The target is Cx9C motif-containing protein 4, mitochondrial, from Ophiocordyceps australis.

Target sequence: MTKDSPRSDVDAQPPCHPRACAIQNCLVSNNYNEAKCQAAVRALYDCCDAFYERYGNDASTPSCPMASLLQLKMRQLNKQN

Starting antibody Fv, numbered sequentially along each chain: VH: EVQLVESGGGLVQPKGSLKLSCAASGFDFFFHDNNWVRQAPGKGLEWVARIFAQMYGSVTYYADSVKDRFTISRDDSQSMLYLQMNNLKTEDTAMYYCVRYPGIYWGQGTSVTVSS VL: DIQMTQSPASLSASVGETVTITCRASGNISRDLAWFQQKQGKSPQLLVYNADILMDGVPSRFSGSGSGTQYSLKINSLQPEDFGSYYCQHSSRDSLTFGGGTKLEIK

Modelled complex:
């Protein structure tokens, strides 16, 4: 099944790397205005959530914050909406 | 509101040590590269050290003038940037700024004076 | 290992004048150059990055230009709030280098 979804990038090497790169590209393209990059940030967090579901909260990838920080950031992001 | 707040500066004798801290808020610290930049009284800006974001391995680089004496580090869970300064010299006297790459946000600075 | 030579070191000008500050690199920096403004008693602020891209909120009377080893910041129609110090900066993966600065004073 081919799906253009952020969560499928758990299979990337390192996991979720394309989503982390998308944030950096967005920052460069938008003069480091992070507010314009919230969609890319949400996409990474979706991928990171899937990463921890699959491998457990003690796993790591360079692309994702620690699981506890991820949950805090996802709650904060949802409140802004 | 983006904020960078430095602390830990003060008066110290030569060969002494200090650890500077920078508390970051109002942005996702995890995604950003960070720097320390200093300015001696009445002088220009001098880059001190750089640490890359975690996705780039948190790689560090230093100005030659501080290499092997200073250590930059980050704590992404607390959104903190640090500068451990060892074997301090009088020429290290300066205002030290925490800077988010590429320099959009600067803290207010913390003053370090190295004097007998 | 790039050195940045900024000139002039100081510059006096009147409100309404146009001024140009230059920065020369010791080797080709491929437009990886930023300009910062520092008002007295304040932290520096980024004005221009990648040689000619103005940051949000920077007045259009500021402009950057240049390529290779020679770069300029031009300020048209100086305003009272433009007086202060200006720095160029080159950044590479493993280092950042500031120019020596230009103090822009009211004549």
């Amino acid at each position: 099944m081919t799906k253009d979804s952020p969560r499928s990038d758990v299979d990337a090497q390192p996991p979720c790397h394309p989503r982390a790169c998308a944030i950096q590209n967005c920052l460069v393209s938008n003069n480091y205005n992070e507010a314009k990059c919230q969609a890319a940030v949400r996409a990474l967090y979706d991928c990171c959530d899937a990463f921890y579901e699959r491998y457990g909260n003690d796993a790591s990838t360079p692309s994702c914050p620690m699981a506890s920080l991820l949950q805090l950031k996802m709650r904060q992001l949802n409140k802004q909406n | 509101e983006v904020q960078l707040v430095e602390s830990g500066g003060g008066l110290v004798q030569p060969k002494g040590s200090l650890k500077l801290s920078c508390a970051a808020s109002g942005f996702d610290f995890f995604f950003h590269d960070n720097n320390w930049v200093r300015q001696a009284p009445g002088k220009g800006l001098e880059w001190v050290a750089r640490i890359f974001a975690q996705m780039y391995g948190s790689v560090t680089y230093y100005a030659d003038s501080v290499k092997d004496r200073f250590t930059i580090s980050r704590d992404d869970s607390q959104s903190m940037l640090y500068l451990q300064m060892n074997n301090l010299k009088t020429e290290d006297t300066a205002m030290y700024y925490c800077v988010r790459y590429p320099g959009i946000y600067w803290g207010q600075g913390t003053s370090v004076t190295v004097s007998s | 290992d790039i050195q940045m030579t900024q000139s002039p070191a100081s510059l006096s000008a009147s409100v309404g004048e146009t001024v140009t500050i230059t920065c020369r690199a010791s080797g080709n920096i491929s437009r990886d150059l930023a300009w910062f403004q520092q008002k007295q008693g304040k932290s520096p602020q980024l004005l221009v990055y990648n040689a000619d891209i103005l940051m949000d909120g920077v007045p259009s009377r500021f402009s950057g230009s240049g390529s290779g080893t020679q770069y300029s910041l031009k300020i048209n129609s100086l305003q009272p709030e433009d007086f202060g110090s200006y720095y160029c900066q080159h950044s590479s993966r493993d280092s950042l280098t500031f120019g020596g600065g230009t103090k822009l004073e009211i004549k």

All structures and binding effects here are computer predictions, with nothing measured in the lab.

## Variant 1: VH Tyr101Gln

The starting design is the first baseline, and its VH Tyr101, in CDR-H3, packs against target Tyr32. Mutating it to Gln is predicted to weaken binding greatly. Gln101 finds no stable contact, and VH Phe30 and Met55 also lose some packing. A flexible, polar side chain is probably a poor substitute for a broad ring against Tyr32.

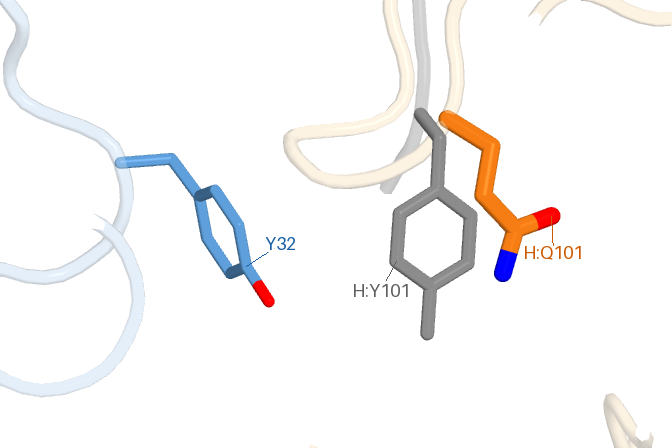
VH Tyr101Gln beside Tyr32, with the old side chain gray, the new one orange and target residues blue. In every panel, a dashed line is a polar contact in that particular model; the description keeps to bonds found in a majority of the models.

## Variant 2: VH Gln54Ser, Met55Leu, Pro102Gly

In CDR-H2, Gln54 hydrogen-bonds to the backbone of target Pro62 and Cys64, while Met55 lies against target Ala20, Cys21 and Gln24. Pro102, in CDR-H3, rests on target Tyr32. The triple mutant ranks far worse, with no reliable binding pose. Ser may be too short to reach the backbone and Gly may loosen CDR-H3, but their effects cannot be separated.

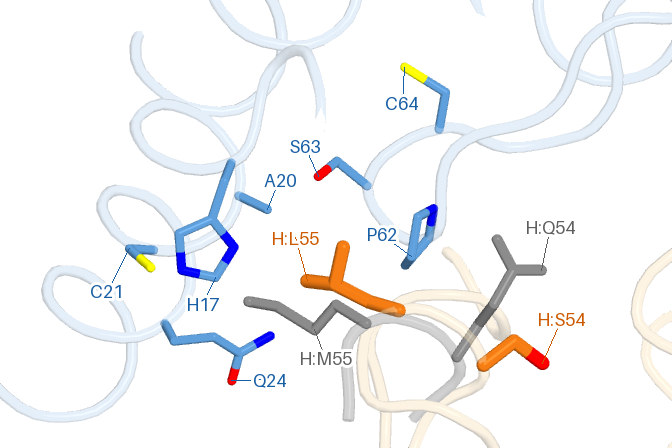
VH Gln54Ser and Met55Leu overlaid on the baseline pose, near target Ala20, Cys21, Gln24, Pro62 and Cys64.

## Variant 3: VH Gln54Ser, Met55Leu, Tyr101Gln

The same CDR-H2 pair is now combined with replacing the Tyr101 ring that sits on target Tyr32. Predicted affinity is much lower, and the complex cannot be placed with confidence. Tyr101Gln is already costly alone, so this says little about the other mutations.

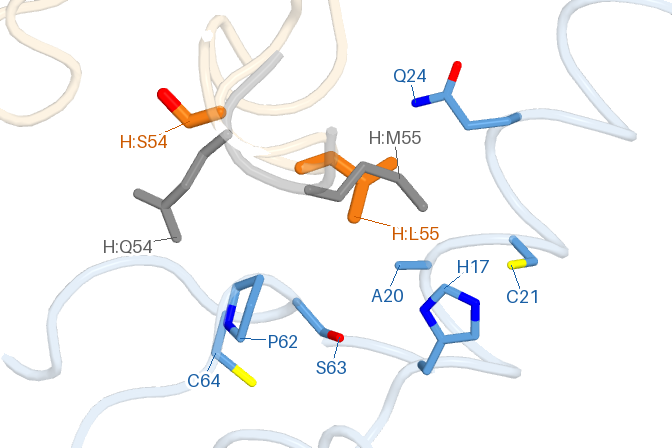
VH Gln54Ser and Met55Leu laid onto the baseline complex, with target Ala20, Gln24, Pro62 and Cys64.

## Variant 4: VH Tyr101Leu, Pro102Ala and VL Ile53Tyr

Both VH residues pack on target Tyr32, while VL Ile53, in CDR-L2, only grazes target Asn31. This variant scores far below the baseline and has no dependable pose. Leu and Ala are hydrophobic, but may lack the shape to cradle Tyr32. The bulkier VL residue could also contribute.

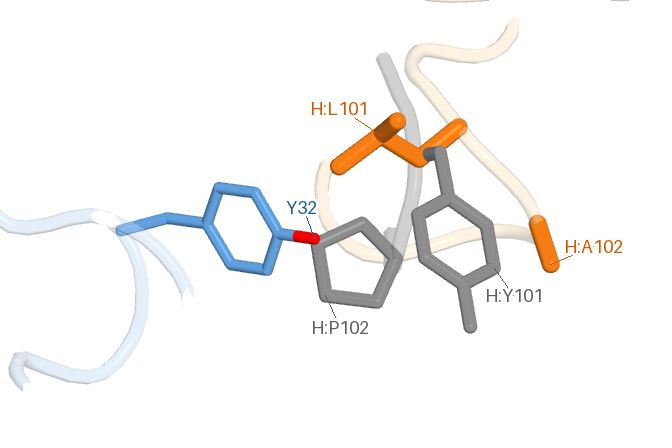
VH Tyr101Leu and Pro102Ala next to target Tyr32.

## Variant 5: VH Pro102Leu and VL Tyr49Gly, Leu54Arg

VH Pro102 contacts target Tyr32. VL Tyr49, a framework residue, packs on and hydrogen-bonds to target Asn31, and also bonds to the Val28 backbone. VL Leu54 just brushes Asn31.

The result is a much poorer predicted binder. None of the new residues holds a steady contact, and VH Asp28 and Phe31 lose backbone hydrogen bonds. VH Arg100 gains a salt bridge to target Glu34, which apparently cannot make up for the lost grip around Asn31 and Tyr32.

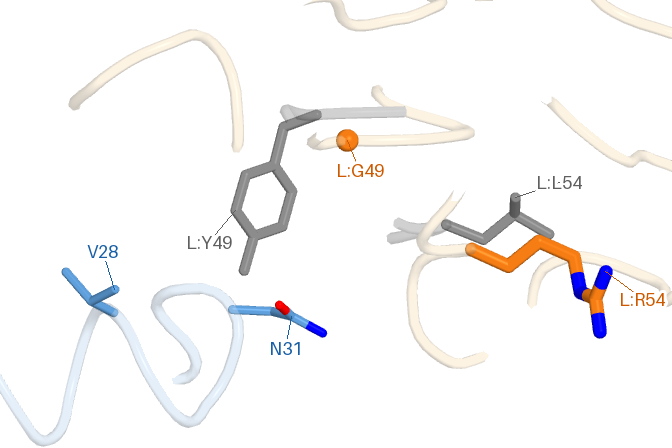
VL Tyr49Gly and Leu54Arg near target Val28 and Asn31.

## Variant 6: VH Met55Arg, Tyr56Asp and VL Asp56Ser

VH Met55 covers target Ala20, Cys21 and Gln24, and VH Tyr56 also leans on Gln24. VL Asp56 lightly touches target Asn31 and Asn33.

Together these mutations rank far worse. Arg55 keeps Ala20 and hydrogen-bonds to Gln24 and, backbone to backbone, to Pro62, while VL Ser56 makes a backbone hydrogen bond to Asn31. However, VH Asp56 has no lasting contact, and VH Phe31 and Arg100 lose hydrogen bonds. The new polar contacts seem not to repay the lost packing.

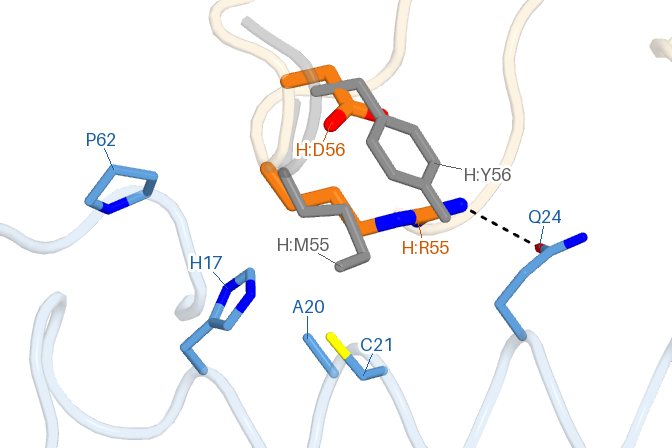
VH Met55Arg and Tyr56Asp with target Ala20, Cys21, Gln24 and Pro62.

## Variant 7: VH Met55Leu

Here only the Met lying against target Ala20, Cys21 and Gln24 changes. The variant scores far below the baseline. Leu55 keeps Ala20 and adds packing on Ser63 and a backbone hydrogen bond with Pro62, but gives up Cys21 and Gln24. In this background, branched Leu may follow the helix surface less well than the longer, more flexible Met.

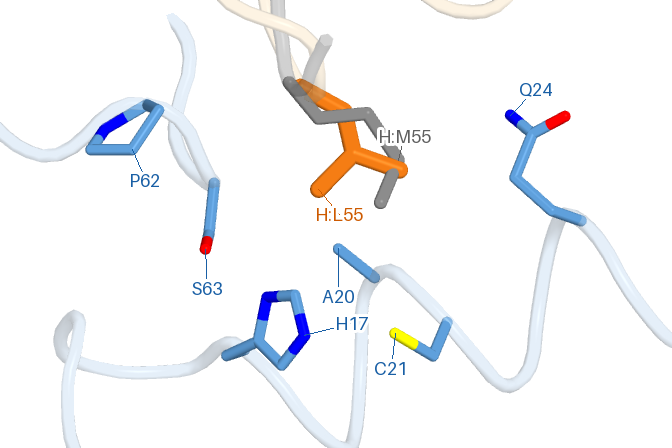
VH Met55Leu among target Ala20, Cys21, Gln24, Pro62 and Ser63.

## Variant 8: VH Asp28Asn, His32Phe, Met55Leu

In CDR-H1, Asp28 hydrogen-bonds to target Tyr45, forms a salt bridge with Lys73 and makes a backbone hydrogen bond to Glu34, whose negative charge lies close to its own. His32 packs on target Leu27 and hydrogen-bonds to Glu34. Met55 again starts out on Ala20, Cys21 and Gln24.

This combination ranks better and becomes the baseline. Asn28 keeps the hydrogen bonds, shedding both the salt bridge and the like-charge pairing. Phe32 packs against Leu27, Tyr32 and Glu34, while Leu55 retains only Ala20. Elsewhere, VH Gln54 gains packing on Pro62, and VH Phe30, Phe31 and Arg100 lose some contact.

Since Met55Leu alone ranks far worse, the gain appears to depend on the CDR-H1 pair. It could reflect less repulsion, broader aromatic packing or both.

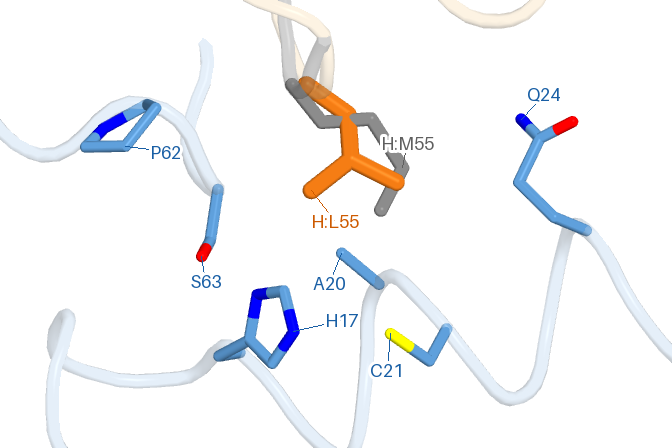
VH Met55Leu with target Ala20, Cys21, Gln24 and Pro62.

## Variant 9: VH Ala53Val

Ala53, in CDR-H2, has no stable contact with the target. Changing it to Val is predicted to strengthen binding, and this variant takes over as the baseline. Val53 itself only skims target Gln24, but VH Phe31 regains packing on Tyr45 and Leu55 now reaches Cys21. The benefit is probably indirect, with the larger side chain helping to seat the neighboring loops.

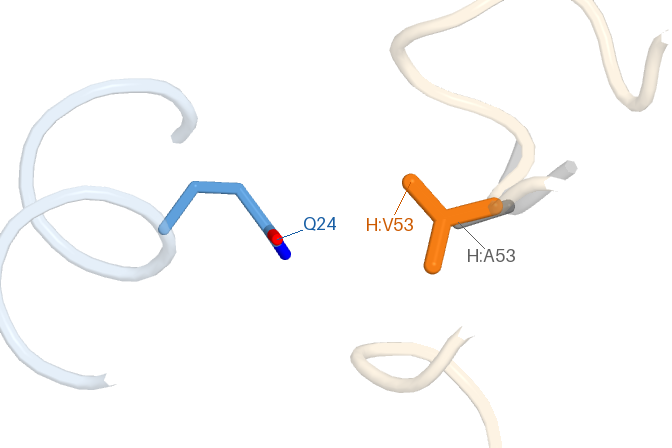
VH Ala53Val beside target Gln24.

## Variant 10: VH Pro102Tyr

This replaces the proline resting on target Tyr32 with an aromatic ring. Predicted affinity is much lower. Yet Tyr102 still packs on Tyr32 and adds a hydrogen bond to Asn31, and VH Ile104 gains packing on Tyr32, so the contacts do not explain the drop. Proline's restricted backbone may help hold the shape of CDR-H3.

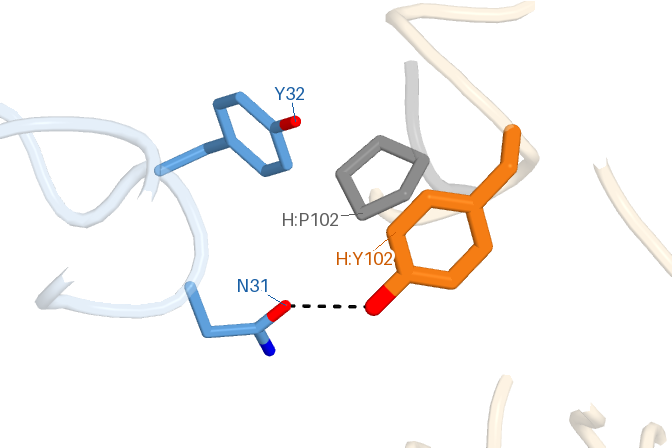
VH Pro102Tyr with target Asn31 and Tyr32.

## Variant 11: VH Phe30Pro

Phe30, in CDR-H1, lies against target Cys64 and Pro65. With Pro here, the design ranks far worse and no convincing pose emerges. Pro removes both the aromatic surface and the backbone NH, so lost packing and a distorted loop are each plausible.

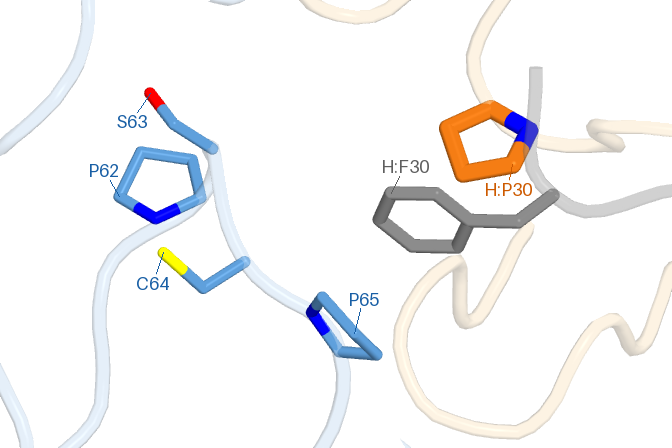
VH Phe30Pro near target Pro62, Ser63, Cys64 and Pro65.

## Variant 12: VH Gln54Ser, Tyr101Gln, Ile104Asn

In the current baseline, Gln54 hydrogen-bonds to the backbone of target Thr61, Pro62 and Cys64. Tyr101 packs on target Tyr32, and Ile104 is in glancing contact with Asn31. The variant is a far poorer predicted binder, with an uncertain pose. Tyr101Gln might be enough to cause that, so the cost of shortening Gln54 remains unknown.

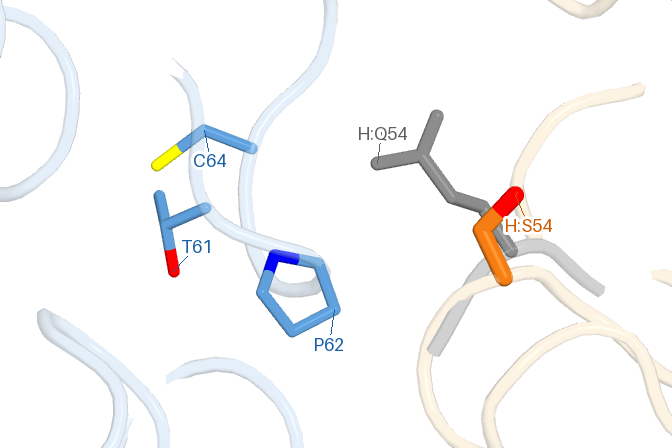
VH Gln54Ser beside target Thr61, Pro62 and Cys64.

## Variant 13: VH Leu55Asp, Tyr56Asn and VL Tyr49Arg

VH Leu55 sits on target Ala20 and Cys21, VH Tyr56 on Gln24, and VL Tyr49 packs and hydrogen-bonds with Asn31. Replacing them is predicted to weaken binding sharply, leaving no trustworthy pose. Putting a charge against nonpolar Ala20 and Cys21 is likely unfavorable, though losing either tyrosine could matter as much.

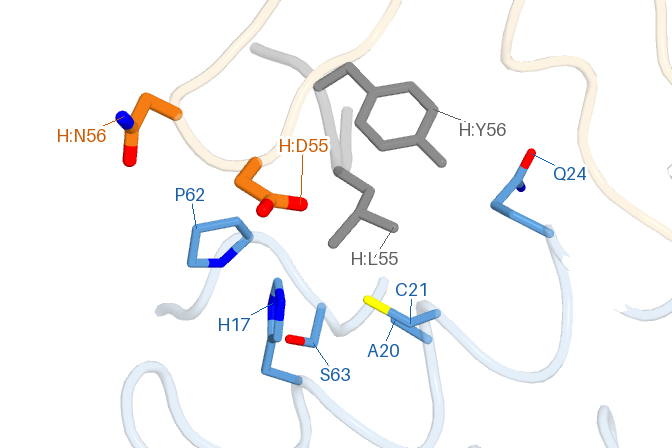
VH Leu55Asp and Tyr56Asn superimposed on the baseline pose, near target Ala20, Cys21 and Gln24.

## Variant 14: VH Phe30Tyr, Val53Gly, Tyr101Trp

Phe30 packs on target Cys64 and Pro65, Val53 grazes Gln24, and Tyr101 meets Tyr32. This set scores far below the baseline and does not settle into a clear pose. The enlarged aromatics may not fit, or Gly may remove the support Val seems to provide.

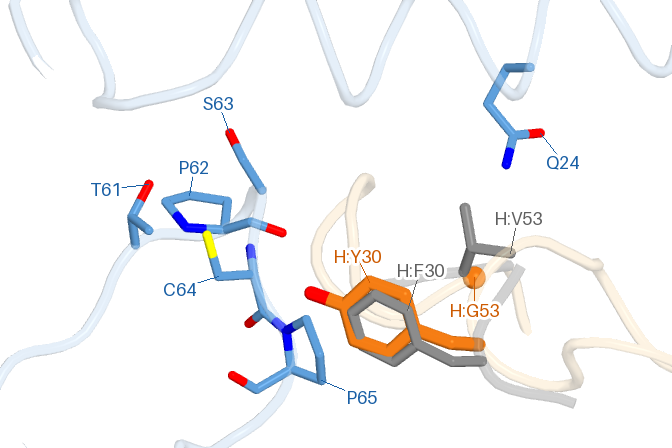
VH Phe30Tyr and Val53Gly placed on the baseline pose, with target Gln24, Cys64 and Pro65.

## Variant 15: VH Phe32Ala, Leu55Ile, Tyr101Phe

Phe32 spans target Leu27, Tyr32 and Glu34, Leu55 covers Ala20 and Cys21, and Tyr101 packs on Tyr32. The variant ranks far worse. Ala32 loses steady contact, Ile55 keeps only Ala20, and Phe101 still packs on Tyr32. VH Phe30 picks up Ser63, and Arg100 forms a salt bridge with Glu34. The missing ring at VH 32 is the likeliest cause, although it is not tested alone.

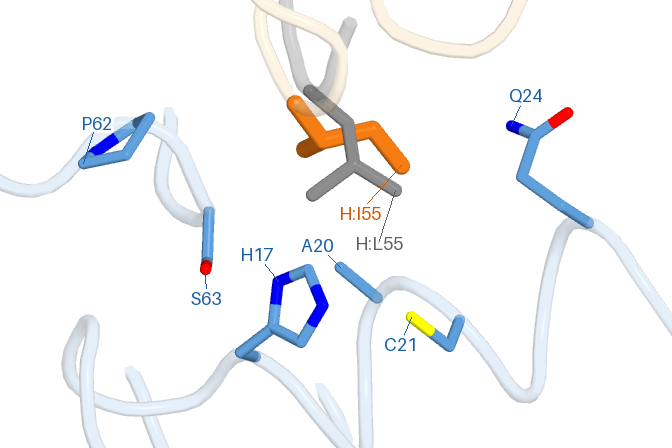
VH Leu55Ile near target Ala20, Cys21 and Gln24.

## What the predictions favor

The best design is variant 9, carrying VH Asp28Asn, His32Phe, Ala53Val and Met55Leu. It ranks far better than the start, and its interface is confidently predicted.

Final sequence: VH: EVQLVESGGGLVQPKGSLKLSCAASGFNFFFFDNNWVRQAPGKGLEWVARIFVQLYGSVTYYADSVKDRFTISRDDSQSMLYLQMNNLKTEDTAMYYCVRYPGIYWGQGTSVTVSS VL: DIQMTQSPASLSASVGETVTITCRASGNISRDLAWFQQKQGKSPQLLVYNADILMDGVPSRFSGSGSGTQYSLKINSLQPEDFGSYYCQHSSRDSLTFGGGTKLEIK

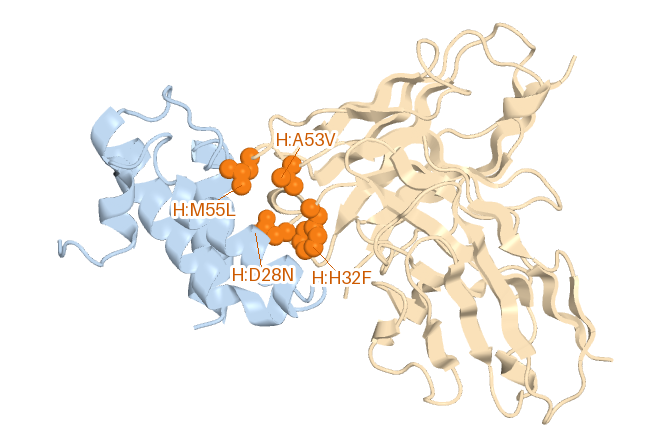
The final complex, with the target pale blue, the binder pale orange and side chains that differ from the start as orange spheres.

The predictions favor an aromatic CDR-H1. VH Phe30 lies on target Cys64 and Pro65, Phe32 covers Leu27, Tyr32 and Glu34, and Phe31, never mutated here, packs against Ile23, Val41, Leu44 and Tyr45. Neutral Asn at VH 28 suits the spot beside Glu34, though its benefit is not separated from that of Phe32.

In CDR-H2, the favored arrangement is Val53 as support, Gln54 reaching the target backbone at Thr61, Pro62 and Cys64, a nonpolar residue at 55 over Ala20 and Cys21, and Tyr56 on Gln24. Leu55 is not an improvement by itself. Target Tyr32 is best served by VH Tyr101 and Pro102, with Arg100 bonding to its backbone, while VL Tyr49 holds Asn31.

The predictions argue against Pro at VH 30, Gln at VH 101 and Tyr at VH 102. Combinations that strip out interface rings or put charges at VH 55 and 56 also fare poorly, and extra hydrogen bonds or salt bridges do not rescue the variants that lose this packing.